Engineer: This site mixes exposed hydrocarbon and aromatic rings with charged side chains, so a binder has to cover greasy patches while giving nearby charges suitable partners. The target is a DUF3024 domain-containing protein from Vibrio, and the binder is a nanobody.

Target sequence: MSVSQMAIGRLYKSIELLCGQRNANVSVELGKCLYEPLEDGIELYQAHFLLDSQHSEYTSPVAKISYDSQSQLWQFYVPKSGDDELTWVPYQALPTTNNLENILDLLESDPSGCFWS

Starting nanobody: QVQLVESGGGLVQPGGSLRLSCAASGFTGSINLAGWYRQAPGKQRELVARFAGTIYITYADSVKGRFTISGDNAKNTVYLQMNSLKPEDTAVYYCNAPLRPSPTRPGVKEYWGQGTQVTVSS

Co-folded model of the target and the binder:
Amino acid sequence: MSVSQMAIGRLYKSIELLCGQRNANVSVELGKCLYEPLEDGIELYQAHFLLDSQHSEYTSPVAKISYDSQSQLWQFYVPKSGDDELTWVPYQALPTTNNLENILDLLESDPSGCFWS
Amino acid sequence: QVQLVESGGGLVQPGGSLRLSCAASGFTGSINLAGWYRQAPGKQRELVARFAGTIYITYADSVKGRFTISGDNAKNTVYLQMNSLKPEDTAVYYCNAPLRPSPTRPGVKEYWGQGTQVTVSS
């Protein structure tokens, strides 16, 4: 198993735990944490489910995390605001890091309130 | 409409084997993340097995070494091979996956099957 595959495996484990803990502790009106695996990372989403049994849920993008094997850095993206199309842009406060825990801490603490709105 | 449909449950003696299938339809792309959960009467639903991509697979401690999860994206099907079955494996087994319902809108939604009954008794 390559260094990249080990890094991606660790990412998946970490995101499973983050989503699991969030989903256990957050009401359905605040959204459910879901992710989609990518070859080099993940895309993180929040699925909103209204309590009205007739209402469809909708999904908002939250973040993208990818691993660049050449630089050995994690890349952290957020959705570009105001667009109908999803465009991932670097998160200005921490666009890259060599420590995945820095990204996970930001997602958990949400210091600007923008990830889980 | 996205659907997950489980099959392969039934009655089996202790020590026997079953293979569960979960057929997915009505979605876009591949099944990149999926799992099996089970719920016995009077108990909370628990994770049995789950995969993300080809490299991350998780099993409940109670099934490690006995159960194997796999996927076949050519058939849009997720499998659970259950060997060395015990009475405590008796439960309704549910398939779960986040799947893309739309080719044009981003994101996944979470889907559940209706479940298939597995009964292990002498």
């Amino acid at each position: 198993m390559s260094v990249s595959q080990m890094a991606i495996g660790r990412l998946y484990k970490s995101i499973e735990l983050l989503c699991g803990q969030r989903n256990a502790n957050v009401s359905v009106e605040l959204g459910k944490c879901l992710y989609e695996p990518l070859e080099d990372g993940i895309e993180l989403y929040q699925a909103h489910f209204l309590l009205d049994s007739q209402h469809s849920e909708y999904t908002s993008p939250v973040a993208k995390i990818s691993y660049d094997s050449q630089s050995q850095l994690w890349q952290f993206y957020v959705p570009k605001s105001g667009d109908d199309e999803l465009t991932w842009v670097p998160y200005q406060a921490l666009p890259t890091t060599n420590n995945l825990e820095n990204i996970l801490d930001l997602l958990e603490s949400d210091p600007s309130g923008c990830f889980w709105s | 409409q996205v659907q997950l449909v489980e099959s392969g449950g039934g009655l089996v003696q202790p020590g026997g084997s079953l293979r569960l299938s979960c057929a997915a339809s009505g979605f876009t792309g591949s099944i990149n993340l999926a799992g099996w959960y089970r719920q016995a009467p009077g108990k909370q639903r628990e994770l049995v097995a789950r995969f993300a991509g080809t490299i991350y697979i998780t099993y409940a401690d109670s099934v490690k070494g006995r159960f194997t999860i796999s996927g076949d994206n050519a058939k849009n099907t997720v499998y659970l091979q259950m060997n060395s079955l015990k009475p405590e494996d008796t439960a309704v087994y549910y398939c779960n996956a986040p799947l893309r319902p739309s080719p044009t809108r981003p994101g996944v939604k979470e889907y559940w099957g209706q479940g298939t009954q597995v009964t292990v008794s002498s």

Where do they meet?

Analyst: Every structure and binding verdict here comes from computation, with nothing measured. Numbering runs sequentially along each chain, without an antibody scheme. The binder's CDR2 lies against a target helix bearing Ile8, Tyr12, Lys13 and Glu16. CDR1 and CDR3 cover target strands, including Lys32 and Leu34 through Pro37. Each step modifies the parent sequence, meaning the best design so far.

Engineer: Is the binder improved by changing arginine 100 to serine, proline 106 to alanine and glutamate 110 to aspartate, all in CDR3?

Analyst: It appears not; predicted binding is far worse. In the parent, Arg100 and Glu110 form salt bridges with the target's Glu36 and Lys32, and Pro106 rests on its Leu86. Serine cannot supply Arg100's charge, but the variant has no reliable pose, and the three effects cannot be separated.

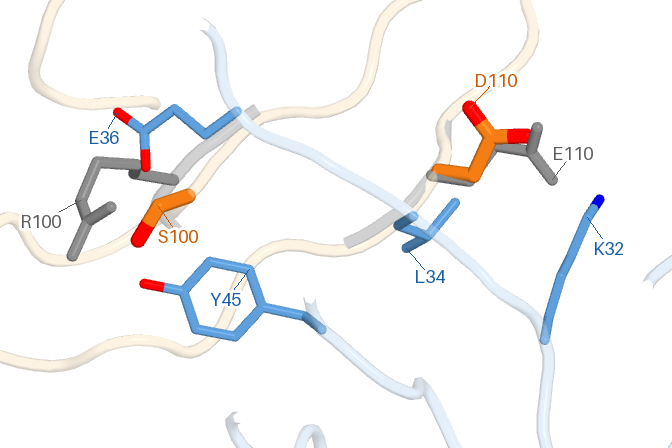
Glutamate 110 to aspartate and arginine 100 to serine, overlaid on the parent pose near target Lys32, Leu34 and Glu36, with old side chains gray, new ones orange and target residues blue. Each close-up shows one of several predicted models, with close polar atoms joined by dashes; the description keeps to bonds found in a majority of the models.

Engineer: How does the variant with isoleucine 55 to leucine, in CDR2, compare?

Analyst: It is predicted to bind more tightly, and becomes the parent. Both side chains touch the target's Gln5, Ile8 and Tyr12. Leucine branches farther from the backbone and may fit this helix face better, though the contacts don't explain the gain.

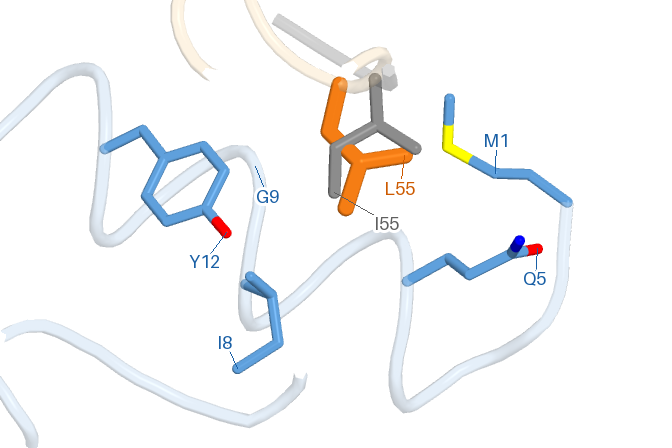
Isoleucine 55 to leucine, beside target Gln5, Ile8 and Tyr12.

Engineer: True or false: leucine 55 to tyrosine, proline 98 to glutamate and arginine 100 to asparagine together strengthen binding.

Analyst: False; predicted binding gets much weaker, with no dependable placement. A large ring replaces the leucine against the helix, and an acid replaces a proline that grazes the target's Tyr35. Asparagine also gives up the salt bridge to its Glu36. Any of these could be responsible.

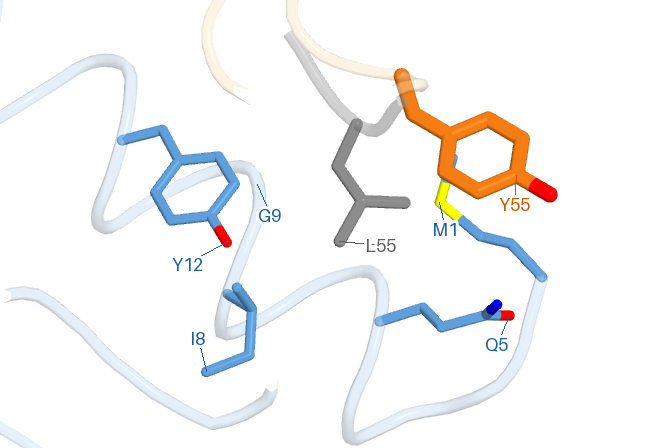
Leucine 55 to tyrosine, overlaid on the parent pose near target Gln5, Ile8 and Tyr12.

Engineer: Does glycine 107 to arginine, in CDR3, loosen the hold?

Analyst: Yes, the predicted hold is greatly reduced. Gly107 only brushes the target's Tyr45, and the variant finds no convincing pose. There may be no room for a side chain, or the loop may need backbone angles that glycine adopts most easily.

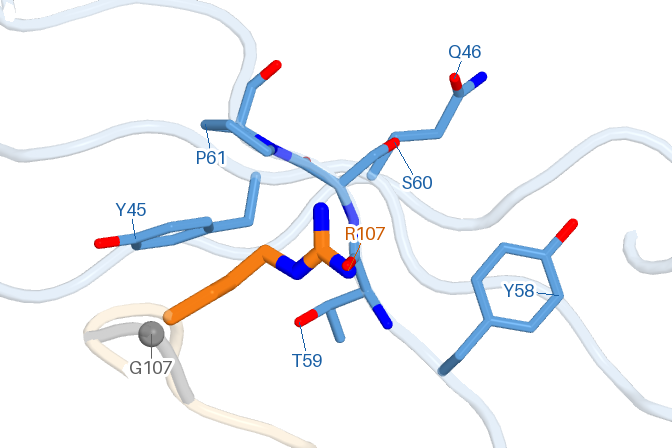
Glycine 107 to arginine, overlaid on the parent pose near target Tyr45, Tyr58 and Thr59.

Engineer: Is lysine 109 to arginine an improvement?

Analyst: It appears not; predicted binding is about the same, so the parent stays. Both residues hydrogen-bond to the backbone of the target's Glu57, although arginine loses lysine's close packing there. The shared bond and charge may make them interchangeable.

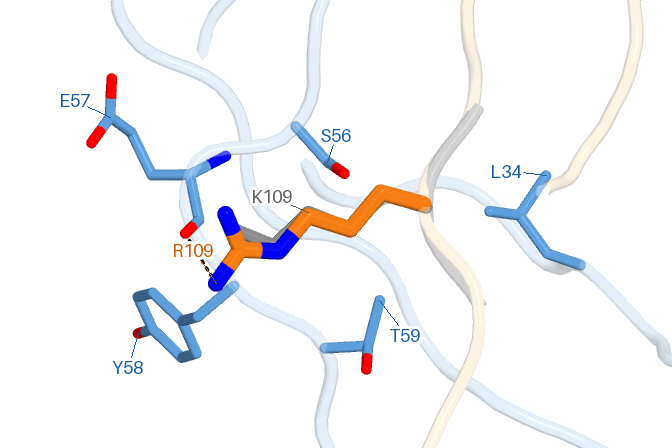
Lysine 109 to arginine, beside target Glu57, Tyr58 and Thr59.

Engineer: Describe binding with glycine 107 to asparagine.

Analyst: It is predicted to be far weaker. The glycine's light touch on the target's Tyr45 gives way to an uncertain pose. Asparagine is neutral and smaller than arginine, so charge alone cannot explain both results. Glycine's tiny size or flexibility probably matters.

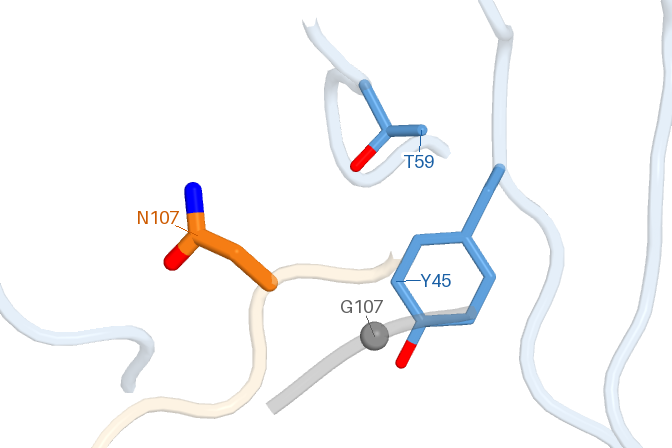
Glycine 107 to asparagine, near target Tyr45 and Thr59.

Engineer: True or false: tyrosine 56 to proline, arginine 100 to tyrosine and valine 108 to tyrosine strengthen binding.

Analyst: False; computed binding falls sharply, and no pose is trustworthy. In the parent, Tyr56 spans the target's Tyr12, Lys13 and Glu16, which proline could hardly cover. Val108 sits against target Glu36 and Tyr45, with a backbone hydrogen bond to Thr59. Two new rings may crowd that area, and Arg100's salt bridge goes too, so blame is unresolved.

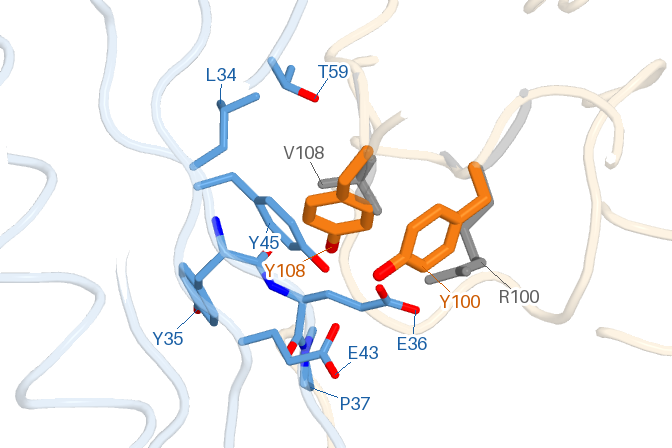
Valine 108 to tyrosine and arginine 100 to tyrosine, overlaid on the parent pose near target Glu36, Tyr45 and Thr59.

Engineer: Do glycine 53 to arginine, leucine 55 to isoleucine and lysine 109 to arginine reduce the hold?

Analyst: No, the predicted hold becomes firmer, and all three carry forward. Gly53 in CDR2 scarcely reaches the target's Pro37, whereas Arg53 lies along Tyr12, Pro37, Leu38 and Glu39 and hydrogen-bonds to the Pro37 backbone. Its long chain and polar tip suit that mixed surface.

Ile55 keeps target Ile8 and Tyr12 but loses Gln5, Arg109 keeps the bond to Glu57, and the binder's Ala52 shifts from Tyr35 to Pro37. Arg53 is the likeliest contributor, since leucine previously beat isoleucine and Arg109 was neutral, but it is not tested alone.

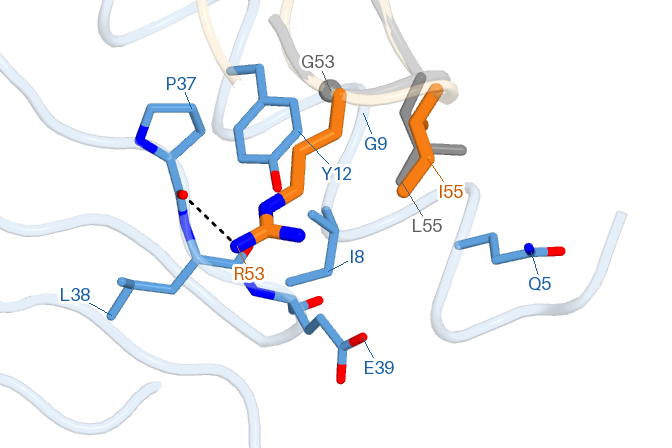
Leucine 55 to isoleucine and glycine 53 to arginine, among target Ile8, Tyr12, Pro37, Leu38 and Glu39.

Engineer: Is the binder improved by asparagine 32 to aspartate, glycine 107 to glutamate and arginine 109 to asparagine?

Analyst: It appears not; predicted binding is much worse, without a credible pose. The parent's Asn32, in CDR1, skims the target's Pro37, Gly107 skims Tyr45 and Thr59, and Arg109 bonds to the Glu57 backbone. Earlier steps make replacing Gly107 suspect, though added negative charge near the target's acids could also hurt.

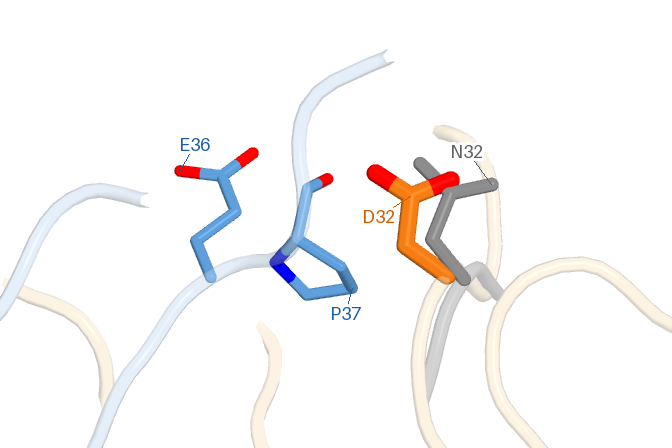
Asparagine 32 to aspartate, overlaid on the parent pose near target Glu36 and Pro37.

Engineer: How does the variant with arginine 53 to valine, valine 108 to methionine and arginine 109 to leucine bind?

Analyst: Far more weakly, by prediction. Val53 keeps only the target's Pro37, without the hydrogen bond, and Met108 keeps Glu36 but loses Leu34. Leu109 trades its hydrogen bond for packing along target Glu57 to Thr59. The binder's Pro106 gains a backbone bond to Thr59, but Arg50 and Tyr56 lose packing against target Glu16, as does Ile55 against Ile8. The CDR3 gains apparently cannot offset a looser grip on the helix.

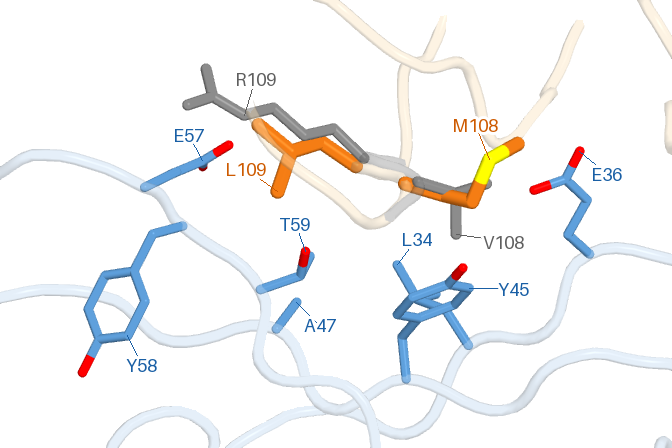
Valine 108 to methionine and arginine 109 to leucine, near target Leu34, Glu36, Glu57 and Thr59.

Engineer: True or false: leucine 33 to glutamine, proline 106 to glutamate and glutamate 110 to aspartate strengthen binding.

Analyst: False; predicted binding gets weaker. Gln33 in CDR1 retains the target's Tyr35 and Pro37 and adds a hydrogen bond to the Tyr35 backbone, while Asp110 preserves the Lys32 salt bridge and Leu34 contact. Glu106, however, loses proline's nonpolar contact with target Leu86 and finds no steady partner. The binder's Val108 gains Tyr45, and Arg50 loses packing against Glu16. Losing Leu86 is one plausible cause among several.

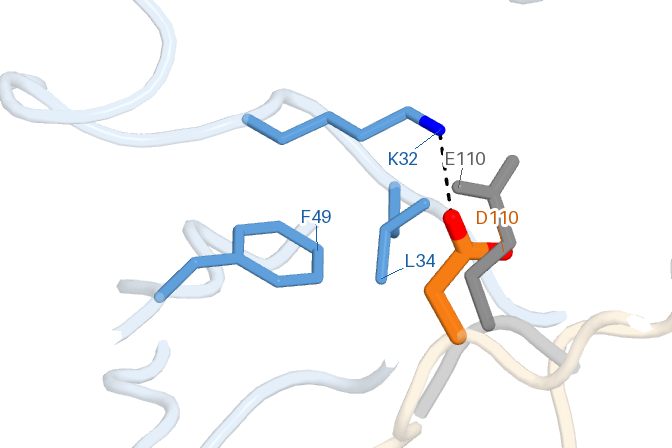
Glutamate 110 to aspartate, beside target Lys32, Leu34 and Phe49.

Engineer: Does proline 98 to isoleucine, in CDR3, loosen the hold?

Analyst: No, it is predicted to be firmer, and Ile98 joins the parent sequence. Proline hardly meets the target's Tyr35, while isoleucine settles against its Leu34. Covering that hydrocarbon probably outweighs the loss of a salt bridge between the binder's Arg100 and target Glu43.

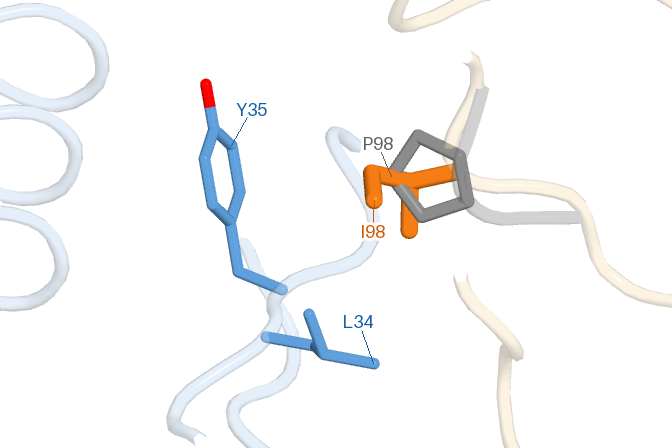
Proline 98 to isoleucine, beside target Leu34 and Tyr35.

Engineer: Is leucine 33 to isoleucine an improvement?

Analyst: It appears not; predicted binding worsens. Both residues contact the target's Tyr35 and Pro37. The binder's Asn32 gains Pro37 and Val108 gains Tyr45, but Gly107 loses a backbone hydrogen bond to Tyr45. Branching nearer the backbone may nudge the loops, although the contacts leave the cause unclear.

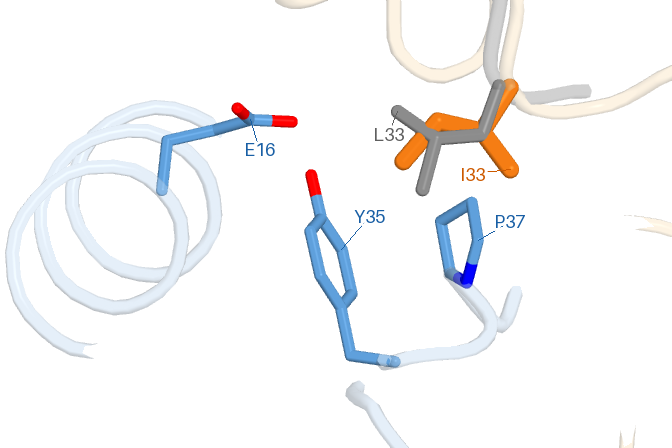
Leucine 33 to isoleucine, beside target Tyr35 and Pro37.

Engineer: Describe binding with valine 108 to isoleucine.

Analyst: It is predicted to bind about as the parent does, so valine stays. Isoleucine adds the target's Tyr35 and Tyr45 to Leu34 and Glu36, and the binder's Arg100 gains a salt bridge to Glu43 and a hydrogen bond to Tyr45. Meanwhile Pro106 leaves target Leu86 and Gly107 loses its bond to Tyr45. The gains and losses seem to cancel.

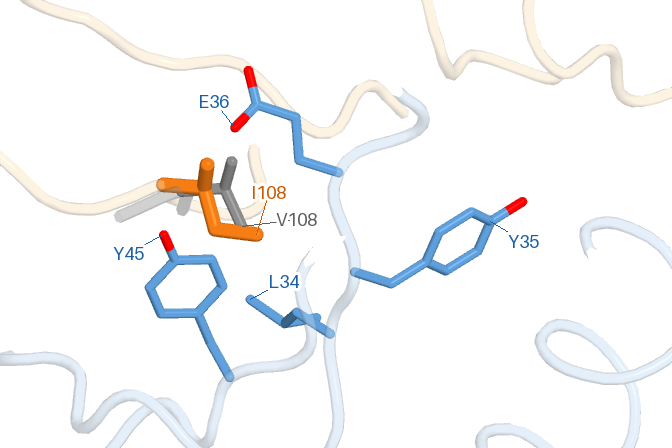
Valine 108 to isoleucine, among target Leu34, Tyr35, Glu36 and Tyr45.

Engineer: True or false: leucine 33 to tryptophan, arginine 53 to asparagine and tyrosine 56 to lysine strengthen binding.

Analyst: False; predicted binding is far weaker, with no settled pose. Tryptophan may be too bulky where leucine meets the target's Tyr35 and Pro37, and asparagine lacks arginine's reach from Tyr12 to Glu39. Lysine replaces a ring lying against target Tyr12 and Lys13, and could repel the latter. None is isolated.

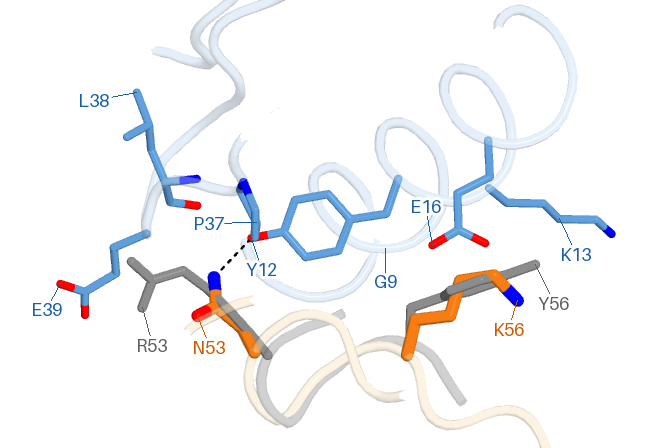
Arginine 53 to asparagine and tyrosine 56 to lysine, overlaid on the parent pose near target Tyr12, Lys13, Pro37 and Glu39.

Engineer: Do arginine 50 to histidine, arginine 53 to alanine and valine 108 to leucine reduce the hold?

Analyst: Yes, the predicted hold drops greatly. His50 in CDR2 makes a hydrogen bond to the target's Glu16 in place of a salt bridge, and Ala53 retains only Tyr12. Leu108 keeps target Glu36 and swaps Leu34 for Tyr35, Tyr45 and a backbone bond to Thr59. The binder's Asn32 gains Pro37, and Arg100 bonds to Tyr45 while Gly107 stops doing so. Losing both arginines plausibly dominates, though the changes come together.

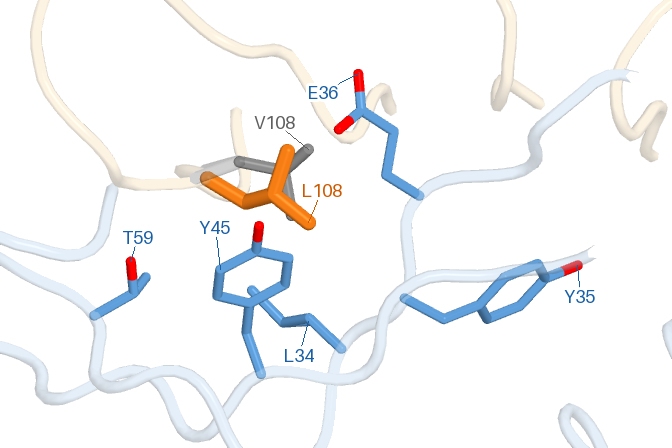
Valine 108 to leucine, among target Leu34, Tyr35, Glu36, Tyr45 and Thr59.

Engineer: Which design is best overall?

Analyst: The one carrying Arg53, Ile98 and Arg109, with position 55 back at isoleucine. It is predicted to bind far better than the start, with a confidently modelled interface.

Final nanobody: QVQLVESGGGLVQPGGSLRLSCAASGFTGSINLAGWYRQAPGKQRELVARFARTIYITYADSVKGRFTISGDNAKNTVYLQMNSLKPEDTAVYYCNAILRPSPTRPGVREYWGQGTQVTVSS

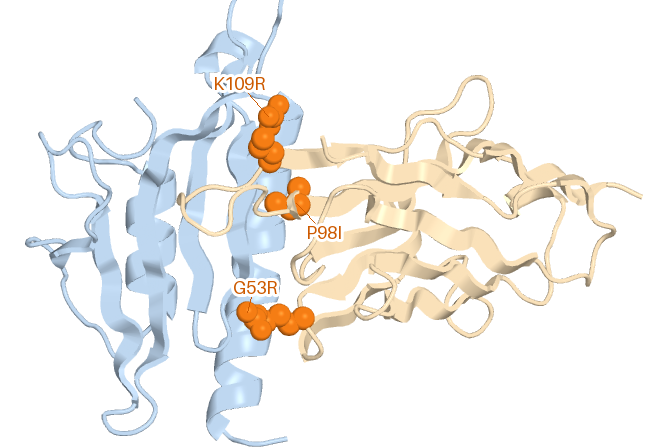
The whole final complex, with the target pale blue, the binder pale orange and side chains that differ from the start as orange spheres.

Engineer: What does this target want from a binder?

Analyst: On the helix side, the predictions favor Arg50 paired with target Glu16, Arg53 reaching from Tyr12 to the Pro37 backbone, and Tyr56 against Tyr12 and Lys13. Position 55 suits a branched aliphatic residue, with leucine ahead in the only isolated comparison.

Along the strands, they favor Leu33 on target Tyr35 and Pro37, Ile98 on Leu34, and valine or isoleucine at 108. Arg100 and Glu110 supply partners for target Glu36 and Lys32, Pro106 covers Leu86, and either lysine or arginine serves at 109.

They argue most directly against replacing Gly107 or putting isoleucine at 33. Designs that remove the arginines at 50, 53 or 100 also fare badly, though always with other changes present.